Changing a nanobody against a putative Fis-like DNA-binding protein

The target was a putative Fis-like DNA-binding protein from Gammaproteobacteria.

Target sequence: MKKKRKISNLNNNSLSRAIKEETMSYINKMNGEGVDNLYSLFVNETEKTLISTVLGYHKGNVTKTASYLGINRGTLIKRIKEYDIS

Starting nanobody, numbered sequentially rather than by an antibody scheme: QVQLQESGGGLVQAGGSLRLSCAASGRTDRLYLVAWFRQTPGKEREFVAAIVWTDGTTLYADSVKGRLTISRGNAKNTVSLQMNVLKPDDTAVYYCAADQFLSDDDYQYWGQGTQVTVSS

Modelled complex:
Amino acid sequence: MKKKRKISNLNNNSLSRAIKEETMSYINKMNGEGVDNLYSLFVNETEKTLISTVLGYHKGNVTKTASYLGINRGTLIKRIKEYDIS
Amino acid sequence: QVQLQESGGGLVQAGGSLRLSCAASGRTDRLYLVAWFRQTPGKEREFVAAIVWTDGTTLYADSVKGRLTISRGNAKNTVSLQMNVLKPDDTAVYYCAADQFLSDDDYQYWGQGTQVTVSS
């Protein structure tokens, strides 16, 4: 009677499946040990990759990238700097 | 093809400190994750800590949190493990491991290990 049934419904699309698989890959890399900070590790890689991909699509145009992502341009500039995206 | 070389192991009294270093050479530009593991004879290898090569995000096993600190080293292509308030239970061979991808359960590259011995 766990939430697996609802999570399974949420995981019917290709994105949800990919996220599940990569999450398990991180867990396996830690040998199943109790660890901290997995949230930050996974979210940082995901955000960096998303921004890098869309920025590449717009040929480095930050204004168009921010609009496409639906986030503040100033926030995007900060993230690009933090992740050292080129 | 990445080569890893650990250093900094040795004998130390309980309560003491050691700083381990892992030097990576070869095709290091594609590394993603670098980790420290440790192993005592007759036991399975235990995860200690990891650092994301590109952005410095760190992750620690609960058993070592607060005493051990992983960081990028001062030298290019190095990772350090600062070990404080050492206990006899920390005695083990410490291995550096590195991976370019998350697709496998195992890390692609491993060092030879460095012995840490903590005496009472």

All structures and outcomes here are model predictions, untested by experiment.

The first design, D99W+D106W, was predicted to weaken binding relative to the starting nanobody. It replaced small, acidic CDR3 side chains with bulky aromatic ones. Neither sequence could be placed reliably on the target, so contacts offered no explanation. The start remained the parent, the design on which further changes were made.

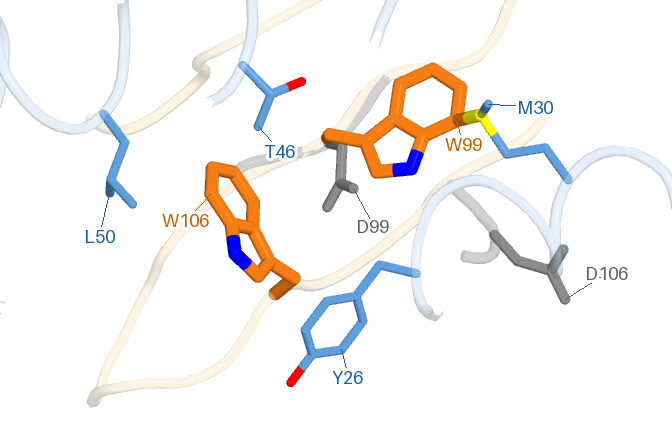
D99W and D106W near target Tyr26, Met30, Thr46 and Leu50, with the old binder laid onto the new pose; old side chains are gray, new ones orange and target residues blue. Each close-up shows one of several predicted models, with close polar atoms joined by dashes; the discussion ignores those that don't recur across predictions.

T57S+Y107A was also computed to be unfavorable. It removed a methyl group in CDR2 and an aromatic ring in CDR3. The binding position stayed uncertain, leaving the cause unknown, and both changes were dropped.

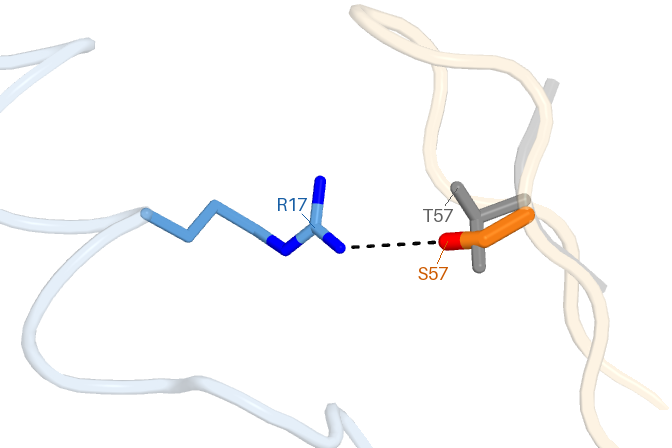
T57S near target Arg17, with the old binder laid onto the new pose.

T54S+D104S was predicted to boost binding and became the parent. The nanobody now settled into a credible pose. In CDR2, Ser54 hydrogen-bonded to target Lys48, while in CDR3 the backbone of Ser104 hydrogen-bonded to target Ser25 and Lys29. Small polar residues may have let both loops approach the target's helices, although neither change could be credited alone.

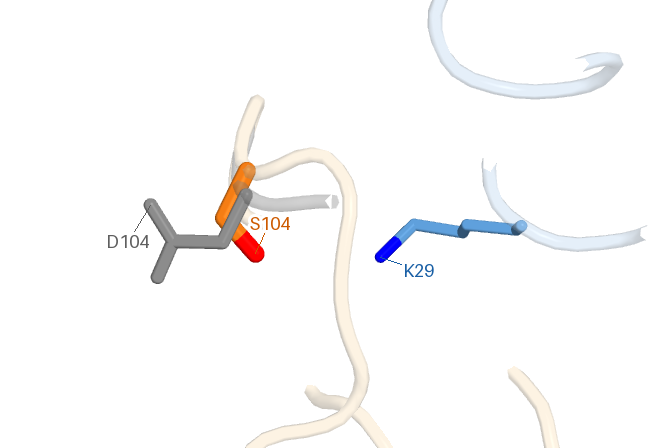
D104S beside target Lys29.

With T57R+L59F+S104N, binding was predicted to diminish sharply. In the parent's CDR2, Thr57 had rested against target Leu41, and Leu59 had nestled among target Met30, Val35, Asn37, Leu38 and Leu41. Larger side chains may have crowded this mostly hydrophobic patch, while Asn104 may have disturbed the backbone bonds made by Ser104. The pose became unreliable, and the parent was kept.

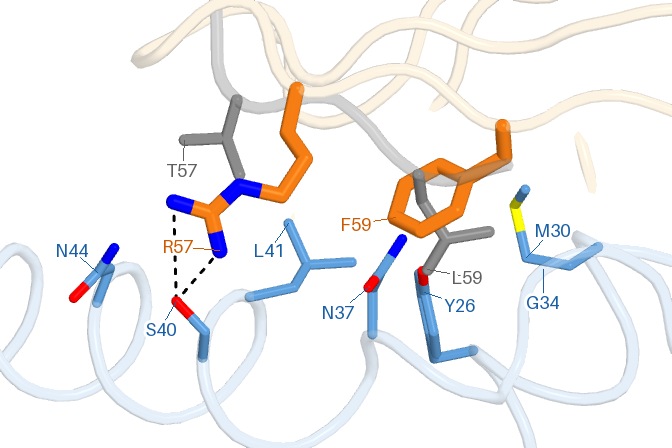
L59F and T57R with target Tyr26, Met30, Gly34, Asn37, Ser40, Leu41 and Asn44.

Y32D+S54G+S103R was expected to reduce affinity and was set aside. Tyr32 in CDR1 had hydrogen-bonded to target Tyr26 and lain against both it and Glu45, so aspartate put a negative charge near an acidic surface. Glycine removed the hydroxyl of Ser54, which had bonded to target Lys48, and arginine replaced a CDR3 serine that only grazed target Glu22 and Ser25. Without a dependable new pose, these effects could not be separated.

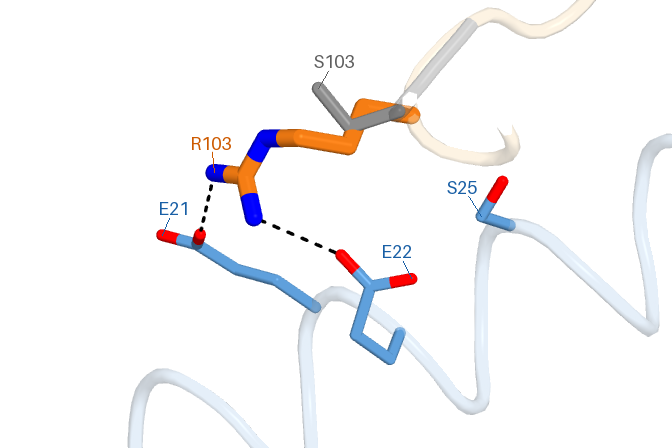
S103R near target Glu21, Glu22 and Ser25.

The next design, D99Q+L102E, was computed to be unfavorable. Asp99 had formed a salt bridge with target Lys29, which neutral glutamine could not reproduce. Leu102 had merely brushed that lysine, and a negative charge there evidently did not compensate. No clear pose emerged, and neither change was kept.

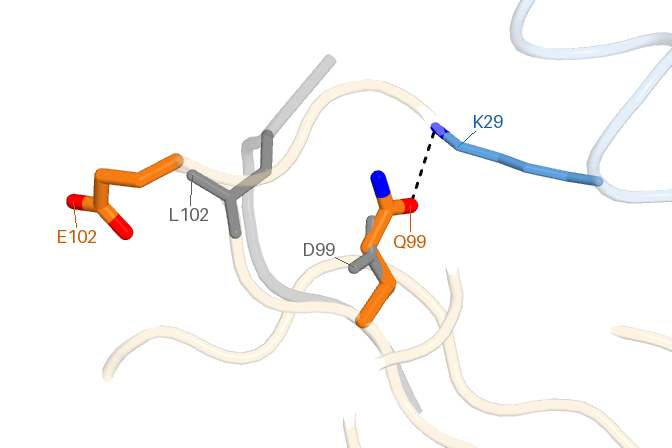
D99Q and L102E beside target Lys29.

Y32I+L59W was predicted to weaken binding greatly. Isoleucine could not make the hydrogen bond from Tyr32 to target Tyr26, and tryptophan put a much larger side chain where Leu59 had met target Met30, Val35 and Leu41. The pose was no longer trustworthy, plausibly in part from crowding, and the parent stood.

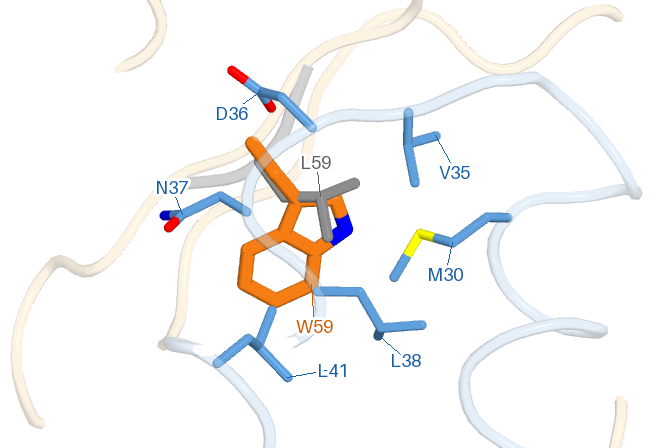
L59W among target Met30, Val35, Asp36, Asn37, Leu38 and Leu41, with the variant laid onto the earlier design's pose.

L59W+L102F+S103K was likewise expected to reduce affinity by a large margin, and it was discarded. Leu102 and Ser103 had made only glancing contact, the former with target Lys29 and the latter with Glu22 and Ser25. Once again the nanobody could not be placed with confidence. The shared tryptophan made excess bulk at position 59 the likeliest cause: a hydrophobic side chain must also fit the available space.

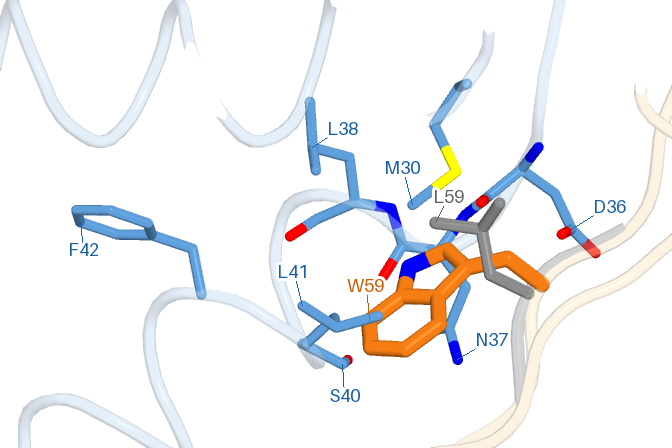
L59W among target Met30, Asp36, Asn37, Leu38, Ser40, Leu41 and Phe42, with the variant laid onto the earlier design's pose.

For D99N+D105Y, binding was predicted to diminish greatly, so the parent was retained. Asparagine preserved the shape of Asp99 but removed the charge that paired with target Lys29. Tyrosine replaced Asp105, which had leaned on target Asn28 and hydrogen-bonded to it. The loss of a defined pose again suggested that the salt bridge mattered, though the tyrosine could have contributed.

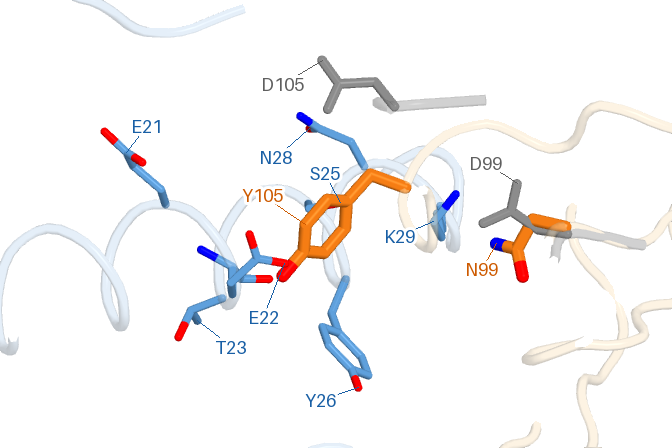
D99N and D105Y near target Glu21, Glu22, Thr23, Ser25, Tyr26, Asn28 and Lys29, with the variant laid onto the earlier design's pose.

L59K+D99Y was computed to be strongly unfavorable and was not carried forward. It put a long, charged side chain into the hydrophobic patch that had held Leu59, and it removed the charge pairing Asp99 with target Lys29. Either could explain why no convincing pose remained.

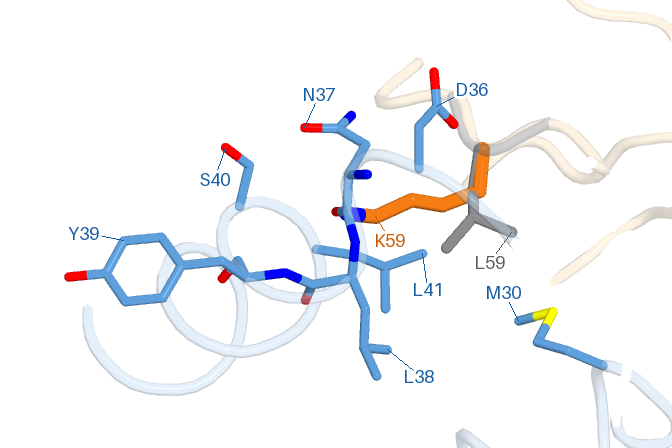
L59K among target Met30, Asp36, Asn37, Leu38, Tyr39, Ser40 and Leu41, with the variant laid onto the earlier design's pose.

V52S+D55T+L59V, all in CDR2, was predicted to strengthen binding greatly and became the parent. Asp55 had lacked a stable partner, whereas Thr55 lay against target Asn44, Glu45 and Tyr83. Val59 gave up target Leu38 but kept Met30, Val35, Asn37 and Leu41. Val52 had rested on target Leu41, while Ser52 only skimmed it and Glu45.

Nearby, Ser54 gained a hydrogen bond to target Glu45 and a backbone bond to Lys48, and Thr57 reached target Ser40, although the backbone of Asp106 lost its bond to target Lys29. Smaller side chains and the removal of a negative charge near target Glu45 probably let CDR2 seat more closely, but the credit belonged to the changes as a group.

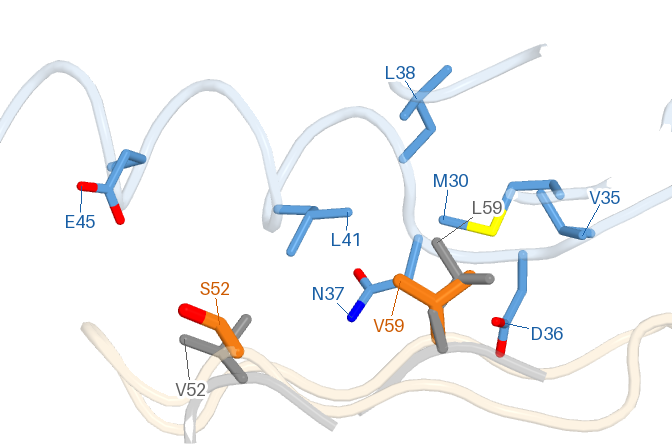
L59V and V52S with target Met30, Val35, Asp36, Asn37, Leu38, Leu41 and Glu45.

T55H+D105Q was predicted to diminish binding and was dropped. His55 kept the threonine's neighbors, reached target Leu41 and hydrogen-bonded to Glu45, and Leu102 and Ser104 gained contacts around target Lys29. However, Gln105 lost the aspartate's hydrogen bond to target Asn28, and Ser54 lost one to target Lys48. With gains and losses both present, the contacts did not settle the cause.

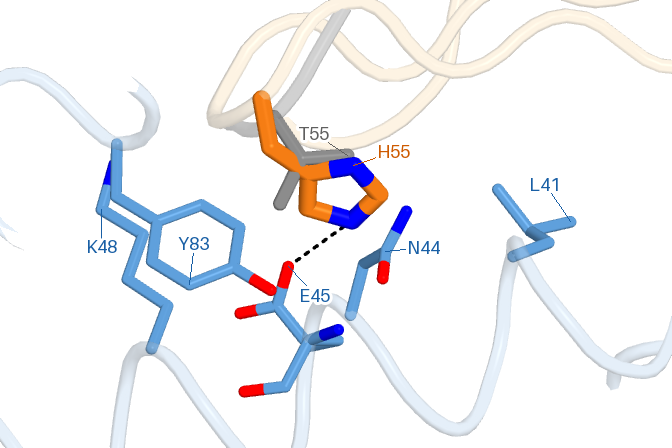
T55H with target Leu41, Asn44, Glu45, Lys48 and Tyr83.

L102R+D105P was predicted to leave binding about the same. Arg102 kept the leucine's backbone bond to target Ser25, added one to Lys29 and formed a salt bridge with Glu45. Leu33 in CDR1 also reached target Lys29. Pro105 still touched target Asn28 but no longer hydrogen-bonded to it. The effects may have cancelled, and the parent was kept.

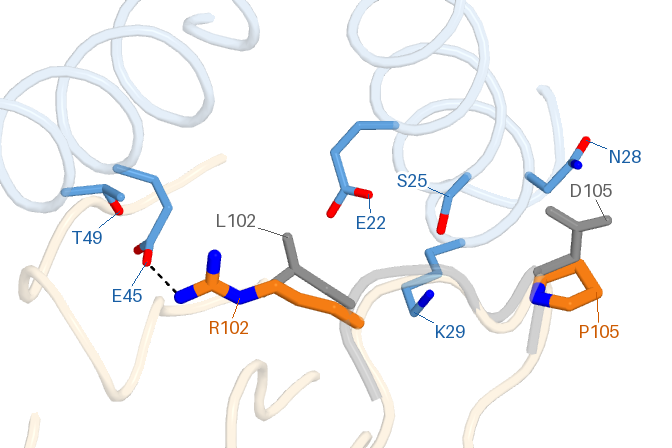
L102R and D105P with target Glu22, Ser25, Asn28, Lys29, Glu45 and Thr49.

S104D+D106G was also computed to be roughly neutral and was not adopted. Restoring Asp104 reduced the backbone bonds with target Ser25 and Lys29 to faint contact, and Asp105 let go of target Asn28. Gly106, like the aspartate before it, only grazed target Lys29. These CDR3 hydrogen bonds therefore seemed dispensable in this parent.

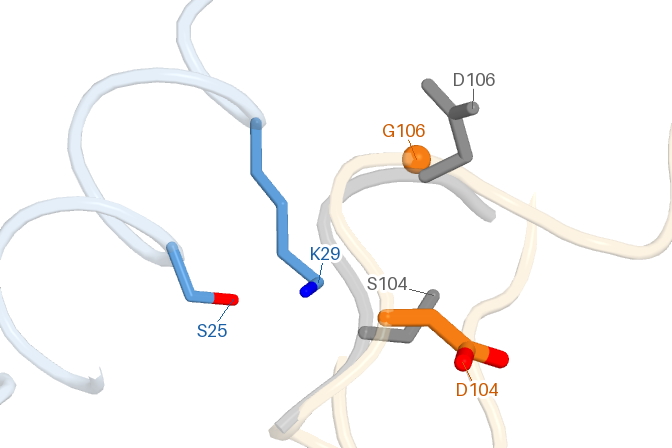
S104D and D106G beside target Ser25 and Lys29.

Y32K+D106G was expected to enhance affinity and became the parent. Lys32 exchanged the tyrosine's contacts with target Tyr26 and Glu45 for a salt bridge with Glu22. Leu33 came to rest on target Tyr26, and Ser52 hydrogen-bonded to target Glu45, while Ser54 lost a bond to target Lys48. Gly106 remained marginal. A positive charge near the target's glutamates was the likelier source of the gain, though it was not tested alone.

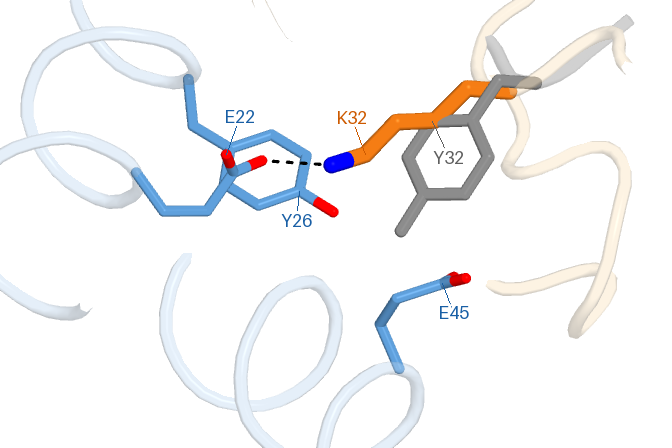
Y32K with target Glu22, Tyr26 and Glu45.

K32N+S52W was predicted to weaken binding substantially. Asn32 lost the salt bridge to target Glu22 and found no lasting partner. Trp52 traded the serine's hydrogen bond to target Glu45 for broad contact with Tyr26, Met30, Leu41 and Glu45. Thr55 and Gly106 gained hydrogen bonds, but Leu33 lost target Tyr26 and Leu41, and Thr57 lost target Ser40. The large ring apparently displaced its neighbors, and the design was rejected.

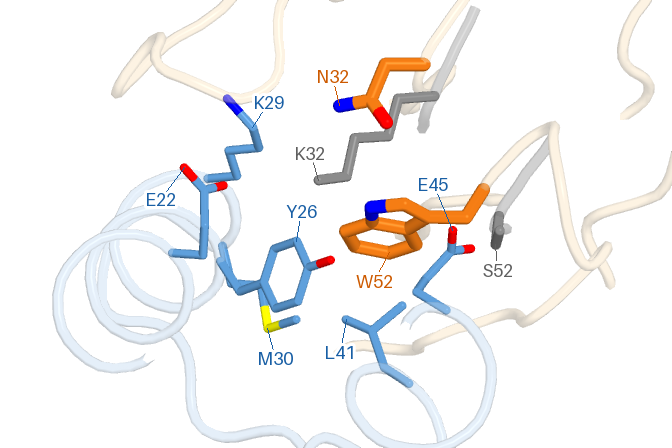
S52W and K32N with target Glu22, Tyr26, Lys29, Met30, Leu41 and Glu45.

T58A+S103A+Y107T was computed to be unfavorable and was not kept. Ala58 preserved the backbone bond to target Asn37, which Val59 now touched as well, and Ala103 gave up only a faint contact with target Ser25. Tyr107, however, had lain along target Lys29 and hydrogen-bonded to its backbone. The shorter threonine did neither, making it the most plausible cause.

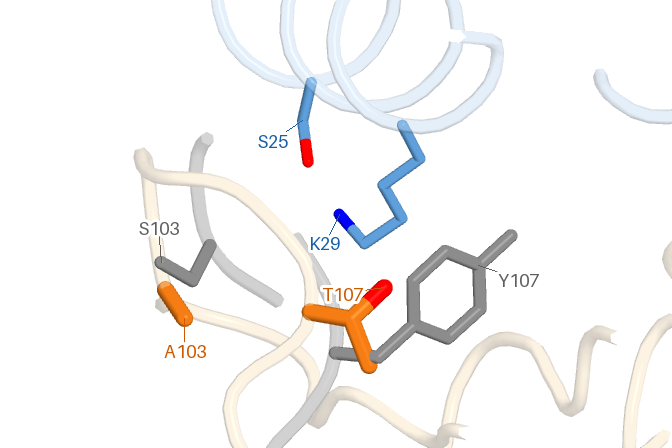
S103A and Y107T beside target Ser25 and Lys29.

L31I+D105L was expected to reduce affinity, and the parent stayed. Neither leucine nor isoleucine at CDR1 position 31 held a steady contact. Asp105 had none in this parent either, and Leu105 only brushed target Ser25, Asn28 and Lys29. Val59 gained target Asn37, while Leu33 lost target Leu41. These small shifts did not clearly explain the outcome.

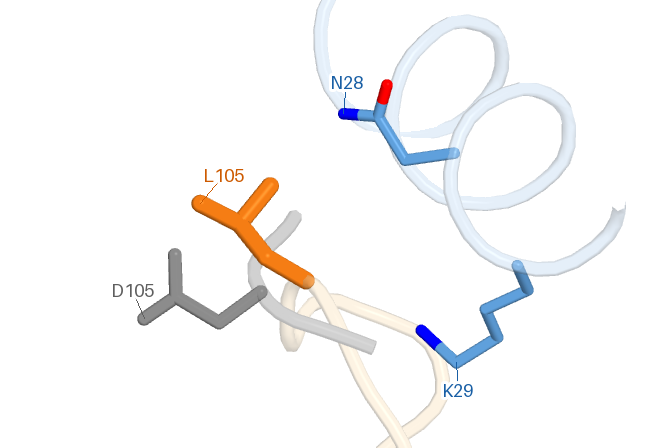
D105L beside target Asn28 and Lys29.

The best design overall carried Y32K+V52S+T54S+D55T+L59V+D104S+D106G. It was predicted to bind much more strongly than the start, with moderate confidence in the modelled interface.

Final sequence: QVQLQESGGGLVQAGGSLRLSCAASGRTDRLKLVAWFRQTPGKEREFVAAISWSTGTTVYADSVKGRLTISRGNAKNTVSLQMNVLKPDDTAVYYCAADQFLSSDGYQYWGQGTQVTVSS

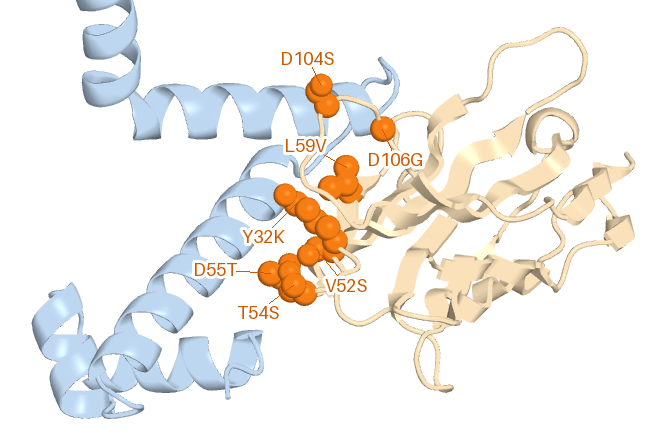
The whole final complex, with the target pale blue, the binder pale orange and side chains that differ from the start as orange spheres.

Taken together, the predictions favored a compact CDR2 against this target. Position 59 suited a small hydrophobic residue, valine, against target Met30, Val35 and Leu41. Positions 52, 54, 55 and 57 suited serine or threonine, which together engaged target Ser40, Leu41, Asn44, Glu45, Lys48 and Tyr83. The other loops supplied complementary charges, each with a larger side chain packed nearby. Lys32 paired with target Glu22 while Leu33 covered target Tyr26 and Leu41, and Asp99 paired with target Lys29 while Tyr107 lay along it.

The unchanged framework also gripped a target loop. Binder Phe37 and Arg45 met target Asn31, binder Phe47 rested on target Met30, Glu33 and Val35, and binder Tyr60, Asp62 and Lys65 held target Gly34 to Asp36. Binder Glu46 sat near the like-charged target Glu33, a possible weakness that went untested.

The predictions argued against aromatic bulk at 52 or 59, long charged residues at 57 or 59, a negative charge at 32 or 55, and the loss of Asp99 or Tyr107, though all of these were judged alongside other changes. Positions 102 to 106 appeared less critical. Overall, the predictions favored close fit and matched charges over side chains that simply touched more of the target.